# Side-chain swaps in an antibody Fv directed at alkylmercury lyase

A surface that mixes carboxylates with exposed nonpolar side chains poses a chemical problem: a binder must cover the greasy patches without stripping water from charges it cannot pair. This largely helical site on alkylmercury lyase from Paenarthrobacter is such a surface, and the binder is an antibody Fv.

Target sequence: MNAELLTIPGCPHAAPALELFSTALELEGIGVSVTVREISTEDQATAQSFRGSPTFTLNGADLFPSDADPAVTCRVYSTPDGLSGQPTLDTLRRNLQSRLPSANRSA

Starting design: VH: EVQLVESGGGLVQPGGSLRLSCAASGFTSDEDYMSWVRQAPGKGPEWVANIYSPGNLTHYVDSVKGRFTISRDNAKNSLYLQMNSLRAEDTAVYYCARLNFNLGVFEYWGQGTLVTVSS VL: DIQMTQSPSSLSASVGDRVTVTCRASEFLLFGVNWYQQKPGKAPKVLIYAASNLLSGVPSRFSGSGSGTDFTLTISSLQPEDFATYYCQQHYPHRWTFGQGTKLEIK

Folding the sequences together gives this model.
Amino acid sequence: MNAELLTIPGCPHAAPALELFSTALELEGIGVSVTVREISTEDQATAQSFRGSPTFTLNGADLFPSDADPAVTCRVYSTPDGLSGQPTLDTLRRNLQSRLPSANRSA
Amino acid sequence: EVQLVESGGGLVQPGGSLRLSCAASGFTSDEDYMSWVRQAPGKGPEWVANIYSPGNLTHYVDSVKGRFTISRDNAKNSLYLQMNSLRAEDTAVYYCARLNFNLGVFEYWGQGTLVTVSS
Amino acid sequence: DIQMTQSPSSLSASVGDRVTVTCRASEFLLFGVNWYQQKPGKAPKVLIYAASNLLSGVPSRFSGSGSGTDFTLTISSLQPEDFATYYCQQHYPHRWTFGQGTKLEIK
Repeated sequence: MNAELLTIPGCPHAAPALELFSTALELEGIGVSVTVREISTEDQATAQSFRGSPTFTLNGADLFPSDADPAVTCRVYSTPDGLSGQPTLDTLRRNLQSRLPSANRSA
Repeated sequence: EVQLVESGGGLVQPGGSLRLSCAASGFTSDEDYMSWVRQAPGKGPEWVANIYSPGNLTHYVDSVKGRFTISRDNAKNSLYLQMNSLRAEDTAVYYCARLNFNLGVFEYWGQGTLVTVSS
Repeated sequence: DIQMTQSPSSLSASVGDRVTVTCRASEFLLFGVNWYQQKPGKAPKVLIYAASNLLSGVPSRFSGSGSGTDFTLTISSLQPEDFATYYCQQHYPHRWTFGQGTKLEIK
């Protein structure tokens, strides 16, 4: 199981996003460390299907699927409190749960 | 208005115990990190522990693991730090603080409470 | 653990001077540092996040720059209320590391 945080150089939300992802994984009982990968060229963005910083992936799949074209850019998430540079912890946890086999969800 | 008020500091001998409290008010979010950050005289701040609500997920700096326990009572909006097996190097002003999740900074701090560990 | 070393440890300057303080990390920091101001007898107050982003309400005379291992805080025209100790701080999940501080004295 592989958890990655994809970022661009200088992203102001990257550090809080790393905290958020690590916390979400811990709360869901997923015992992996987050690997940070920097995306700095348009070719890298295309190859990784990277739709902006930060991006949260589990086993290579974007936890927030998007129709946006891949690009080296900032990403905006919709939250109940408005637009943000990262998702809420609750939404991230739900999207993690949807990627797990049913046996890994709470009984 | 957001307020954090610490209490419970004092003078204690090495090997002793002390319980710190922090009363919190003015917050509206269901998701928060509450933390203890300490500052020894003449030194920079040092993060000690955090607790994430509602899941009671906790983390500690290595130097206090097994000796300190962070806890909270959400009904009272209160944060606690139980400090056992105190050492001279634990002498510091202890701050209650709240992390701003979006910015990754300790945005709100209390006034601090002094803990002195001395013979 | 990452060590944060600030320079100088203290400095004296006059009102109106341009002041620069530095922060060096023992390892490459992907996400930069935050900067805090602390006045005697008070808790720290955050000024800058992610190396260069001012928090709302922070005077525009404060600015931050740097990347990797070397970061600076600059006050473009020192005011009497800027007498304080300044700390840099880095963030890795569940770890927040502060520098030892730079004490700024106003003559």

All structures and binding changes are computed, not measured, and reflect how a structure prediction model rates each variant's interface. Numbering is sequential along each chain; binder residues are marked heavy or light, and the rest belong to the target.

Initially, the light chain covers P12, A14, A15, L18 and V36, while the heavy chain covers L27 and L89. Both chains hydrogen-bond to E19 and E26. Each candidate is compared with the parent sequence, the best design so far.

## 1. Light N53R and light Y92W

With light N53R and light Y92W, predicted affinity is much lower. In the parent sequence, light N53 grazes P12 and light Y92 rests against L18. The candidate has no reliable modelled pose, so contacts cannot show whether the new charge or the larger ring is responsible.

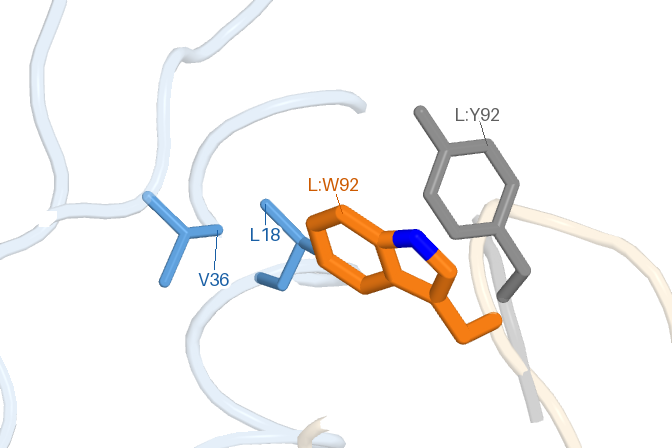
Light Y92W, overlaid on the parent sequence's pose near L18 and V36, with the old side chain gray, the new one orange and target residues blue. Each close-up shows one of several predicted models, with close polar atoms joined by dashes; the description keeps to bonds found in a majority of the models.

## 2. Light H94N and light W96Q

Light H94N with light W96Q lowers predicted affinity sharply. In CDR-L3, light H94 hydrogen-bonds to E19 and E26, and light W96 lies against E19. The smaller amides may fail to enclose these glutamates, although the new complex is too uncertain to confirm this.

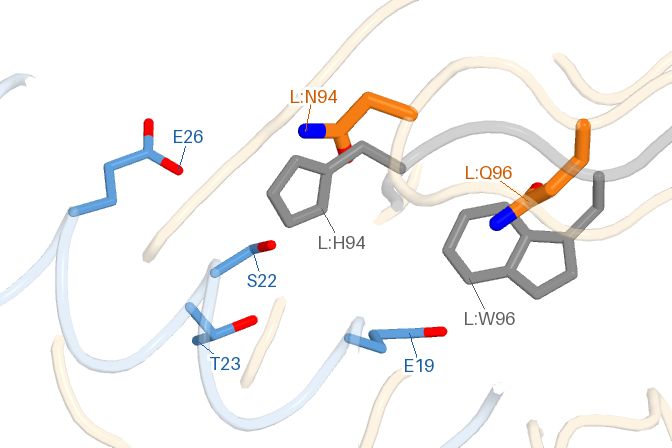
Light H94N and light W96Q beside E19, S22, T23 and E26.

## 3. Heavy N102I and heavy G104S

The candidate carrying heavy N102I and heavy G104S has much lower predicted affinity. Both original CDR-H3 residues brush P16, and heavy N102 also skirts H13 and Q86. Such faint contacts do not explain why the candidate cannot be placed confidently; a change in loop shape is one possibility.

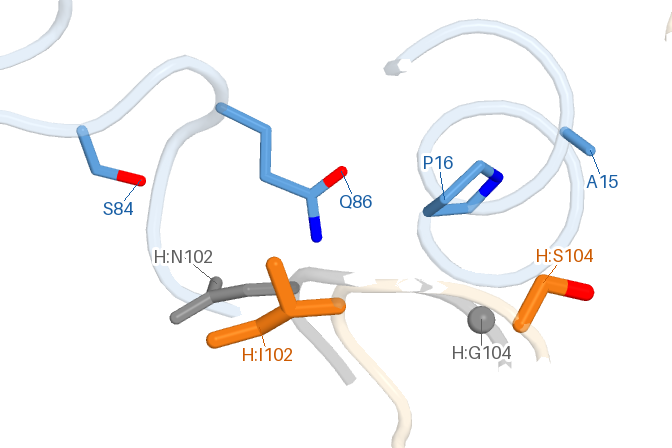
Heavy N102I and heavy G104S near A15, P16, S84 and Q86.

## 4. Heavy Y33T and heavy Y52Q

After heavy Y33T and heavy Y52Q, predicted affinity is far lower. Heavy Y33 ordinarily hydrogen-bonds to E19 and T23, while heavy Y52 covers L27 and L89. No dependable pose emerges, plausibly because threonine lacks the reach of tyrosine and glutamine lacks its broad nonpolar face.

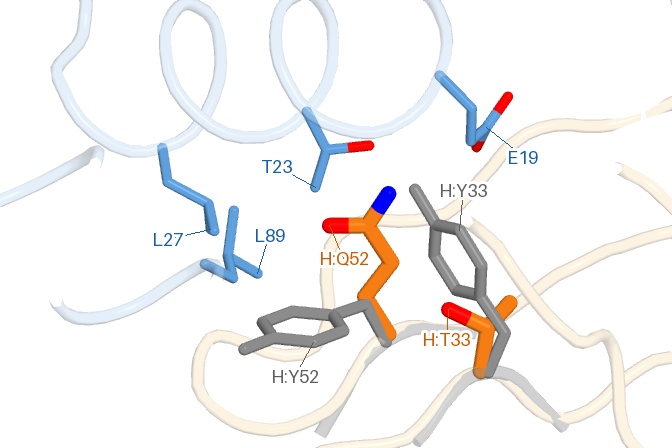
Heavy Y33T and heavy Y52Q, overlaid on the parent sequence's pose, with E19, T23, L27 and L89.

## 5. Light N53W and light W96R

Light N53W and light W96R together give higher predicted affinity. Light W53 settles against P12, which the asparagine only grazes, and light R96 replaces packing against E19 with a salt bridge. Aromatic rings suit proline and arginine complements a carboxylate, so either swap could contribute.

Elsewhere, heavy E31 gains a hydrogen bond to the L89 backbone and light H91 meets A15, while light Y92 leaves L18 and light H94 loses its bond to E26. This candidate becomes the parent sequence.

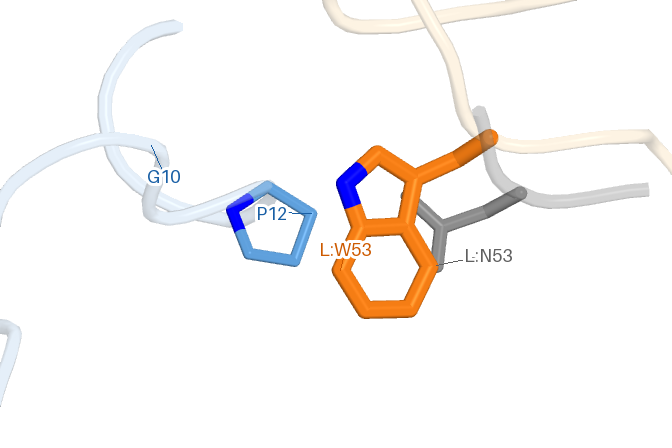
Light N53W beside G10 and P12.

## 6. Heavy E31Y and light R96K

When heavy E31Y accompanies light R96K, predicted affinity is lower. Heavy E31 touches L89 and hydrogen-bonds to the backbone of L89 and D90, whereas the tyrosine bonds to and rests on D90 alone. Light K96 keeps the salt bridge to E19. The cost could lie in the lost L89 contact or in lysine's more limited hydrogen bonding.

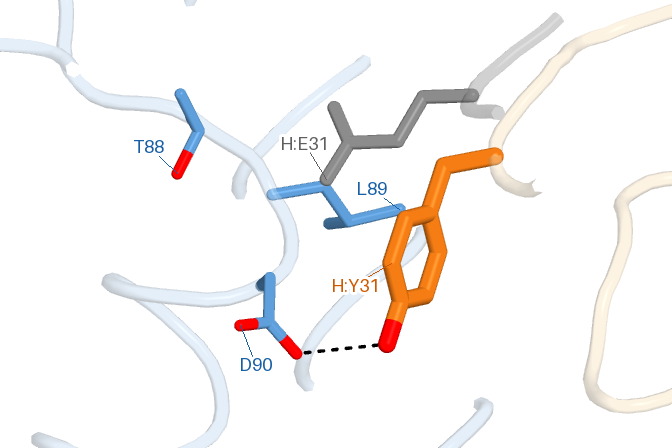
Heavy E31Y near T88, L89 and D90.

## 7. Light A50I and light H94Y

Pairing light A50I with light H94Y makes predicted affinity much lower. Light A50 sits against P12, and light H94 now lies loosely beside E19, S22, T23 and E26. Both swaps add bulk, so crowding is possible, but there is no trustworthy pose in which to check.

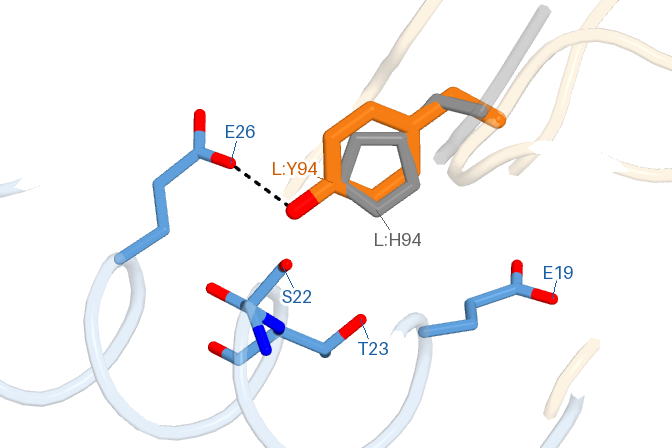
Light H94Y beside E19, S22, T23 and E26.

## 8. Light Y49D

Light Y49D alone lowers predicted affinity. This framework tyrosine leans on P12, which the aspartate scarcely reaches. Light H94 regains its hydrogen bond to E26, but that apparently does not repay the loss of aromatic cover over the proline.

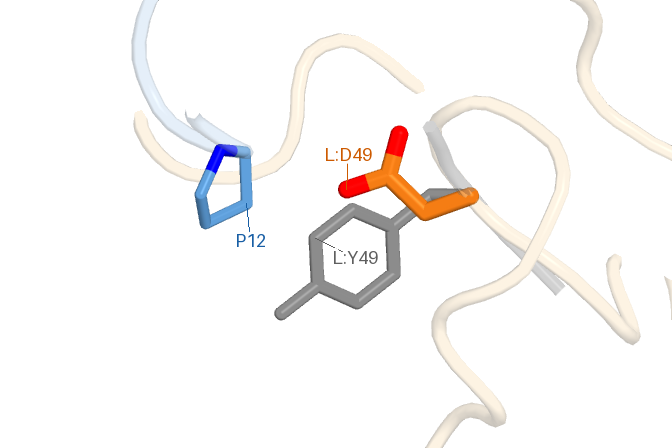
Light Y49D next to P12.

## 9. Heavy G104S

For heavy G104S on its own, predicted affinity is lower. Serine presses against A15 and P16, where glycine only brushes P16, and contacts appear between heavy L99 and E19 and between light Y92 and L18. However, heavy E31 loses its hold on L89 and the D90 backbone. Even a small side chain here may shift the binder, trading distant contacts for local ones.

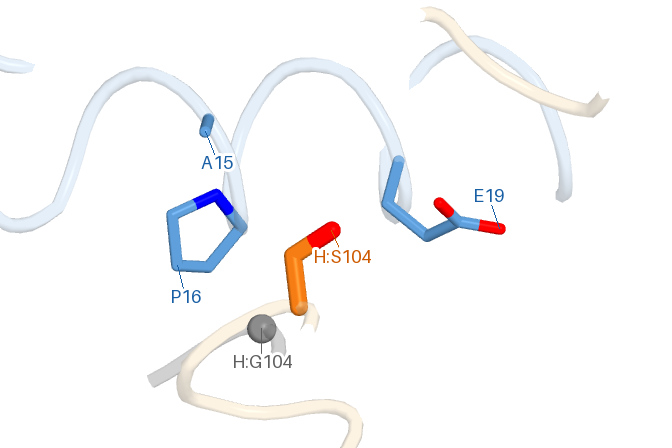
Heavy G104S near A15, P16 and E19.

## 10. Heavy Y52K and heavy L57K

Heavy Y52K and heavy L57K leave predicted affinity far lower. In CDR-H2, heavy Y52 covers L27 and L89, and heavy L57 lies against E26 and L27. The candidate finds no convincing pose. Despite the acidic residues nearby, this patch probably needs nonpolar partners, since burying lysine against leucine is costly.

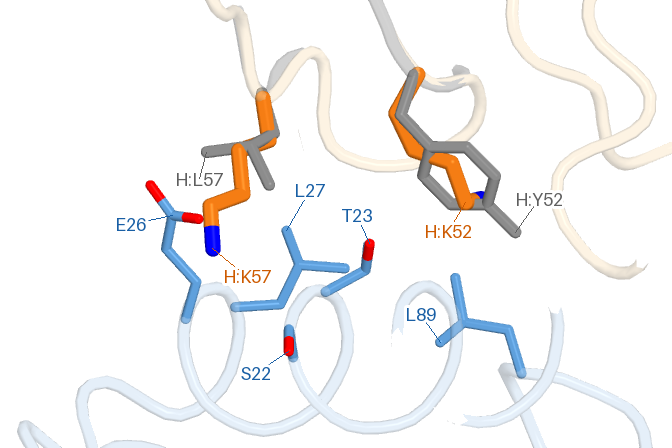
Heavy Y52K and heavy L57K, overlaid on the parent sequence's pose, with S22, T23, E26, L27 and L89.

## 11. Light A50D

With light A50D, predicted affinity is lower. Alanine fits its methyl group against P12, whereas aspartate makes only glancing contact with G10, C11 and P12. As at light position 49, a carboxylate seems a poor partner for the proline ring.

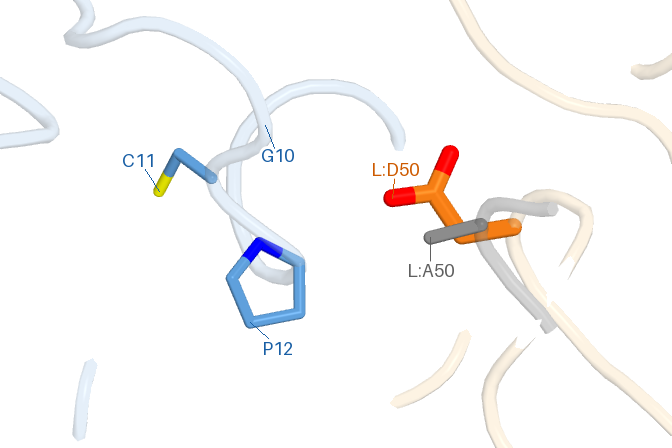
Light A50D beside G10, C11 and P12.

## 12. Heavy G55Y and light W53T

The combination of heavy G55Y and light W53T has lower predicted affinity. Heavy Y55 reaches L27, L89 and R93, where glycine merely approaches L27, but heavy Y52 loses its own contact with L27. Light T53 gives up most of the tryptophan's contact with P12. Either loss might outweigh the added packing.

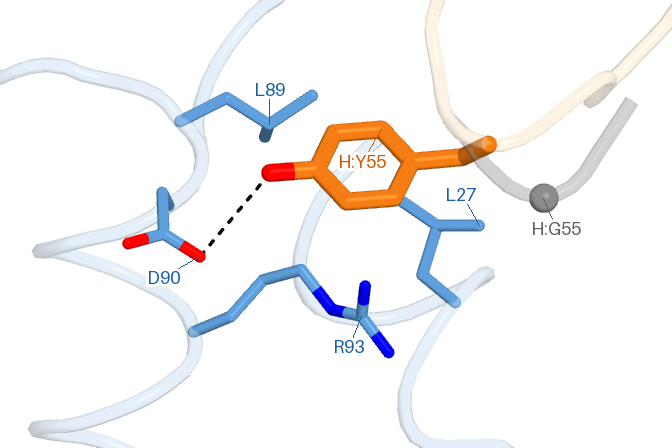
Heavy G55Y near L27, L89, D90 and R93.

## 13. Heavy G104K

Heavy G104K sends predicted affinity much lower. A long, charged side chain replaces the glycine near P16, and the complex can no longer be modelled with confidence. Together with the serine result, this suggests that the position has little room or needs glycine's backbone flexibility.

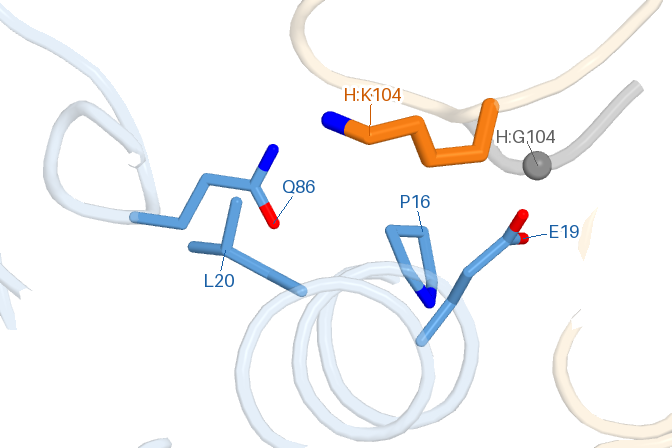
Heavy G104K near P16, E19, L20 and Q86.

## 14. Light R96T

The swap light R96T yields lower predicted affinity. The salt bridge to E19 disappears, and threonine makes no lasting target contact. Heavy L99 now touches E19, while heavy E31 loses its contacts with L89 and the D90 backbone. This single swap supports a contribution from the arginine, probably through charge pairing.

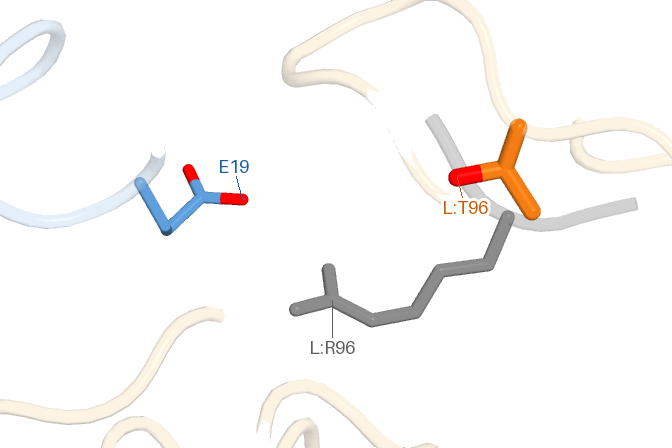
Light R96T next to E19.

## 15. Light P93V

With light P93V, predicted affinity is much higher. The proline touches L18 and E19, whereas valine rests on L18 alone. Light Y92 also returns to L18, and heavy L57 gains contact with T23. These modest changes do not fully explain the size of the gain; removing proline's backbone constraint may let CDR-L3 fit the helix better. The swap is carried into the parent sequence.

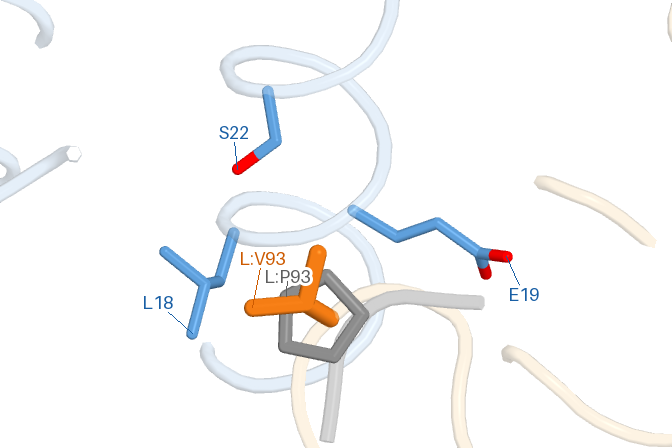
Light P93V beside L18, E19 and S22.

## 16. Heavy F101M and heavy N102E

Heavy F101M with heavy N102E gives higher predicted affinity. Heavy F101 lies against E19, L20 and L89 and makes a backbone hydrogen bond to Q86, whereas methionine only skims P16, L20 and Q86. Heavy E102 loses the asparagine's hydrogen bond to Q86.

Elsewhere, heavy Y52 gains packing against T23 and light H94 against E19. Heavy Y33 loses packing against E19, heavy L57 leaves T23, and light H91 loses its hydrogen bond to E19. The contacts do not account for the improvement, and neither swap can be credited alone. Both are kept.

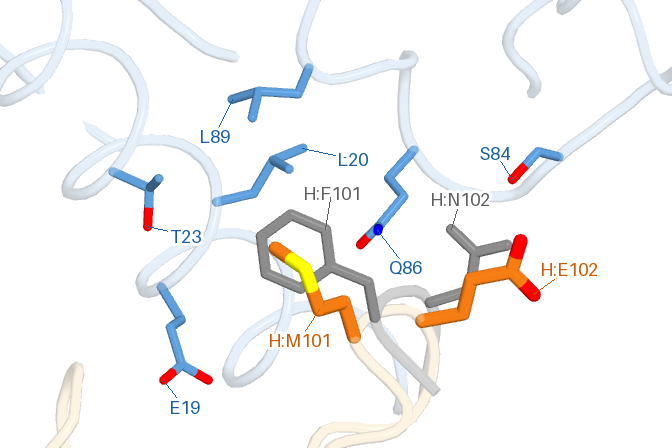
Heavy F101M and heavy N102E near E19, L20, T23, S84, Q86 and L89.

## The final design and what the target favors

The best design is candidate 16, which carries light N53W, P93V and W96R with heavy F101M and N102E. Its predicted affinity is much higher than that of the starting design, and its interface is modelled with confidence.

Final design: VH: EVQLVESGGGLVQPGGSLRLSCAASGFTSDEDYMSWVRQAPGKGPEWVANIYSPGNLTHYVDSVKGRFTISRDNAKNSLYLQMNSLRAEDTAVYYCARLNMELGVFEYWGQGTLVTVSS VL: DIQMTQSPSSLSASVGDRVTVTCRASEFLLFGVNWYQQKPGKAPKVLIYAASWLLSGVPSRFSGSGSGTDFTLTISSLQPEDFATYYCQQHYVHRRTFGQGTKLEIK

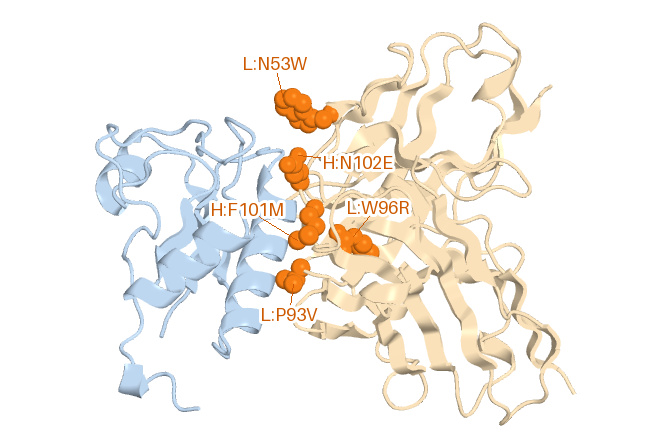
The whole final complex, with the target pale blue, the binder pale orange and side chains that differ from the start as orange spheres.

The predictions favor a charge pair flanked by nonpolar cover. E19 takes a salt bridge from light R96 and a hydrogen bond from light H94, while heavy Y33 and heavy H59 hydrogen-bond to T23 and E26, respectively. Around P12, the preference is for aromatic rings at light 49 and 53, with alanine at light 50. Light F31, Y92 and V93 cover L18, with valine clearly preferred to proline, and heavy Y52 and L57 cover the patch around L27. Heavy M101 and E102 are favored as a pair, for reasons that remain unclear.

The predictions disfavor aspartate beside P12, paired lysines over the leucine patch, loss of the E19 salt bridge, and replacement of heavy G104. Added contact alone is a poor guide, because packing gained at one position can come with losses elsewhere in the interface.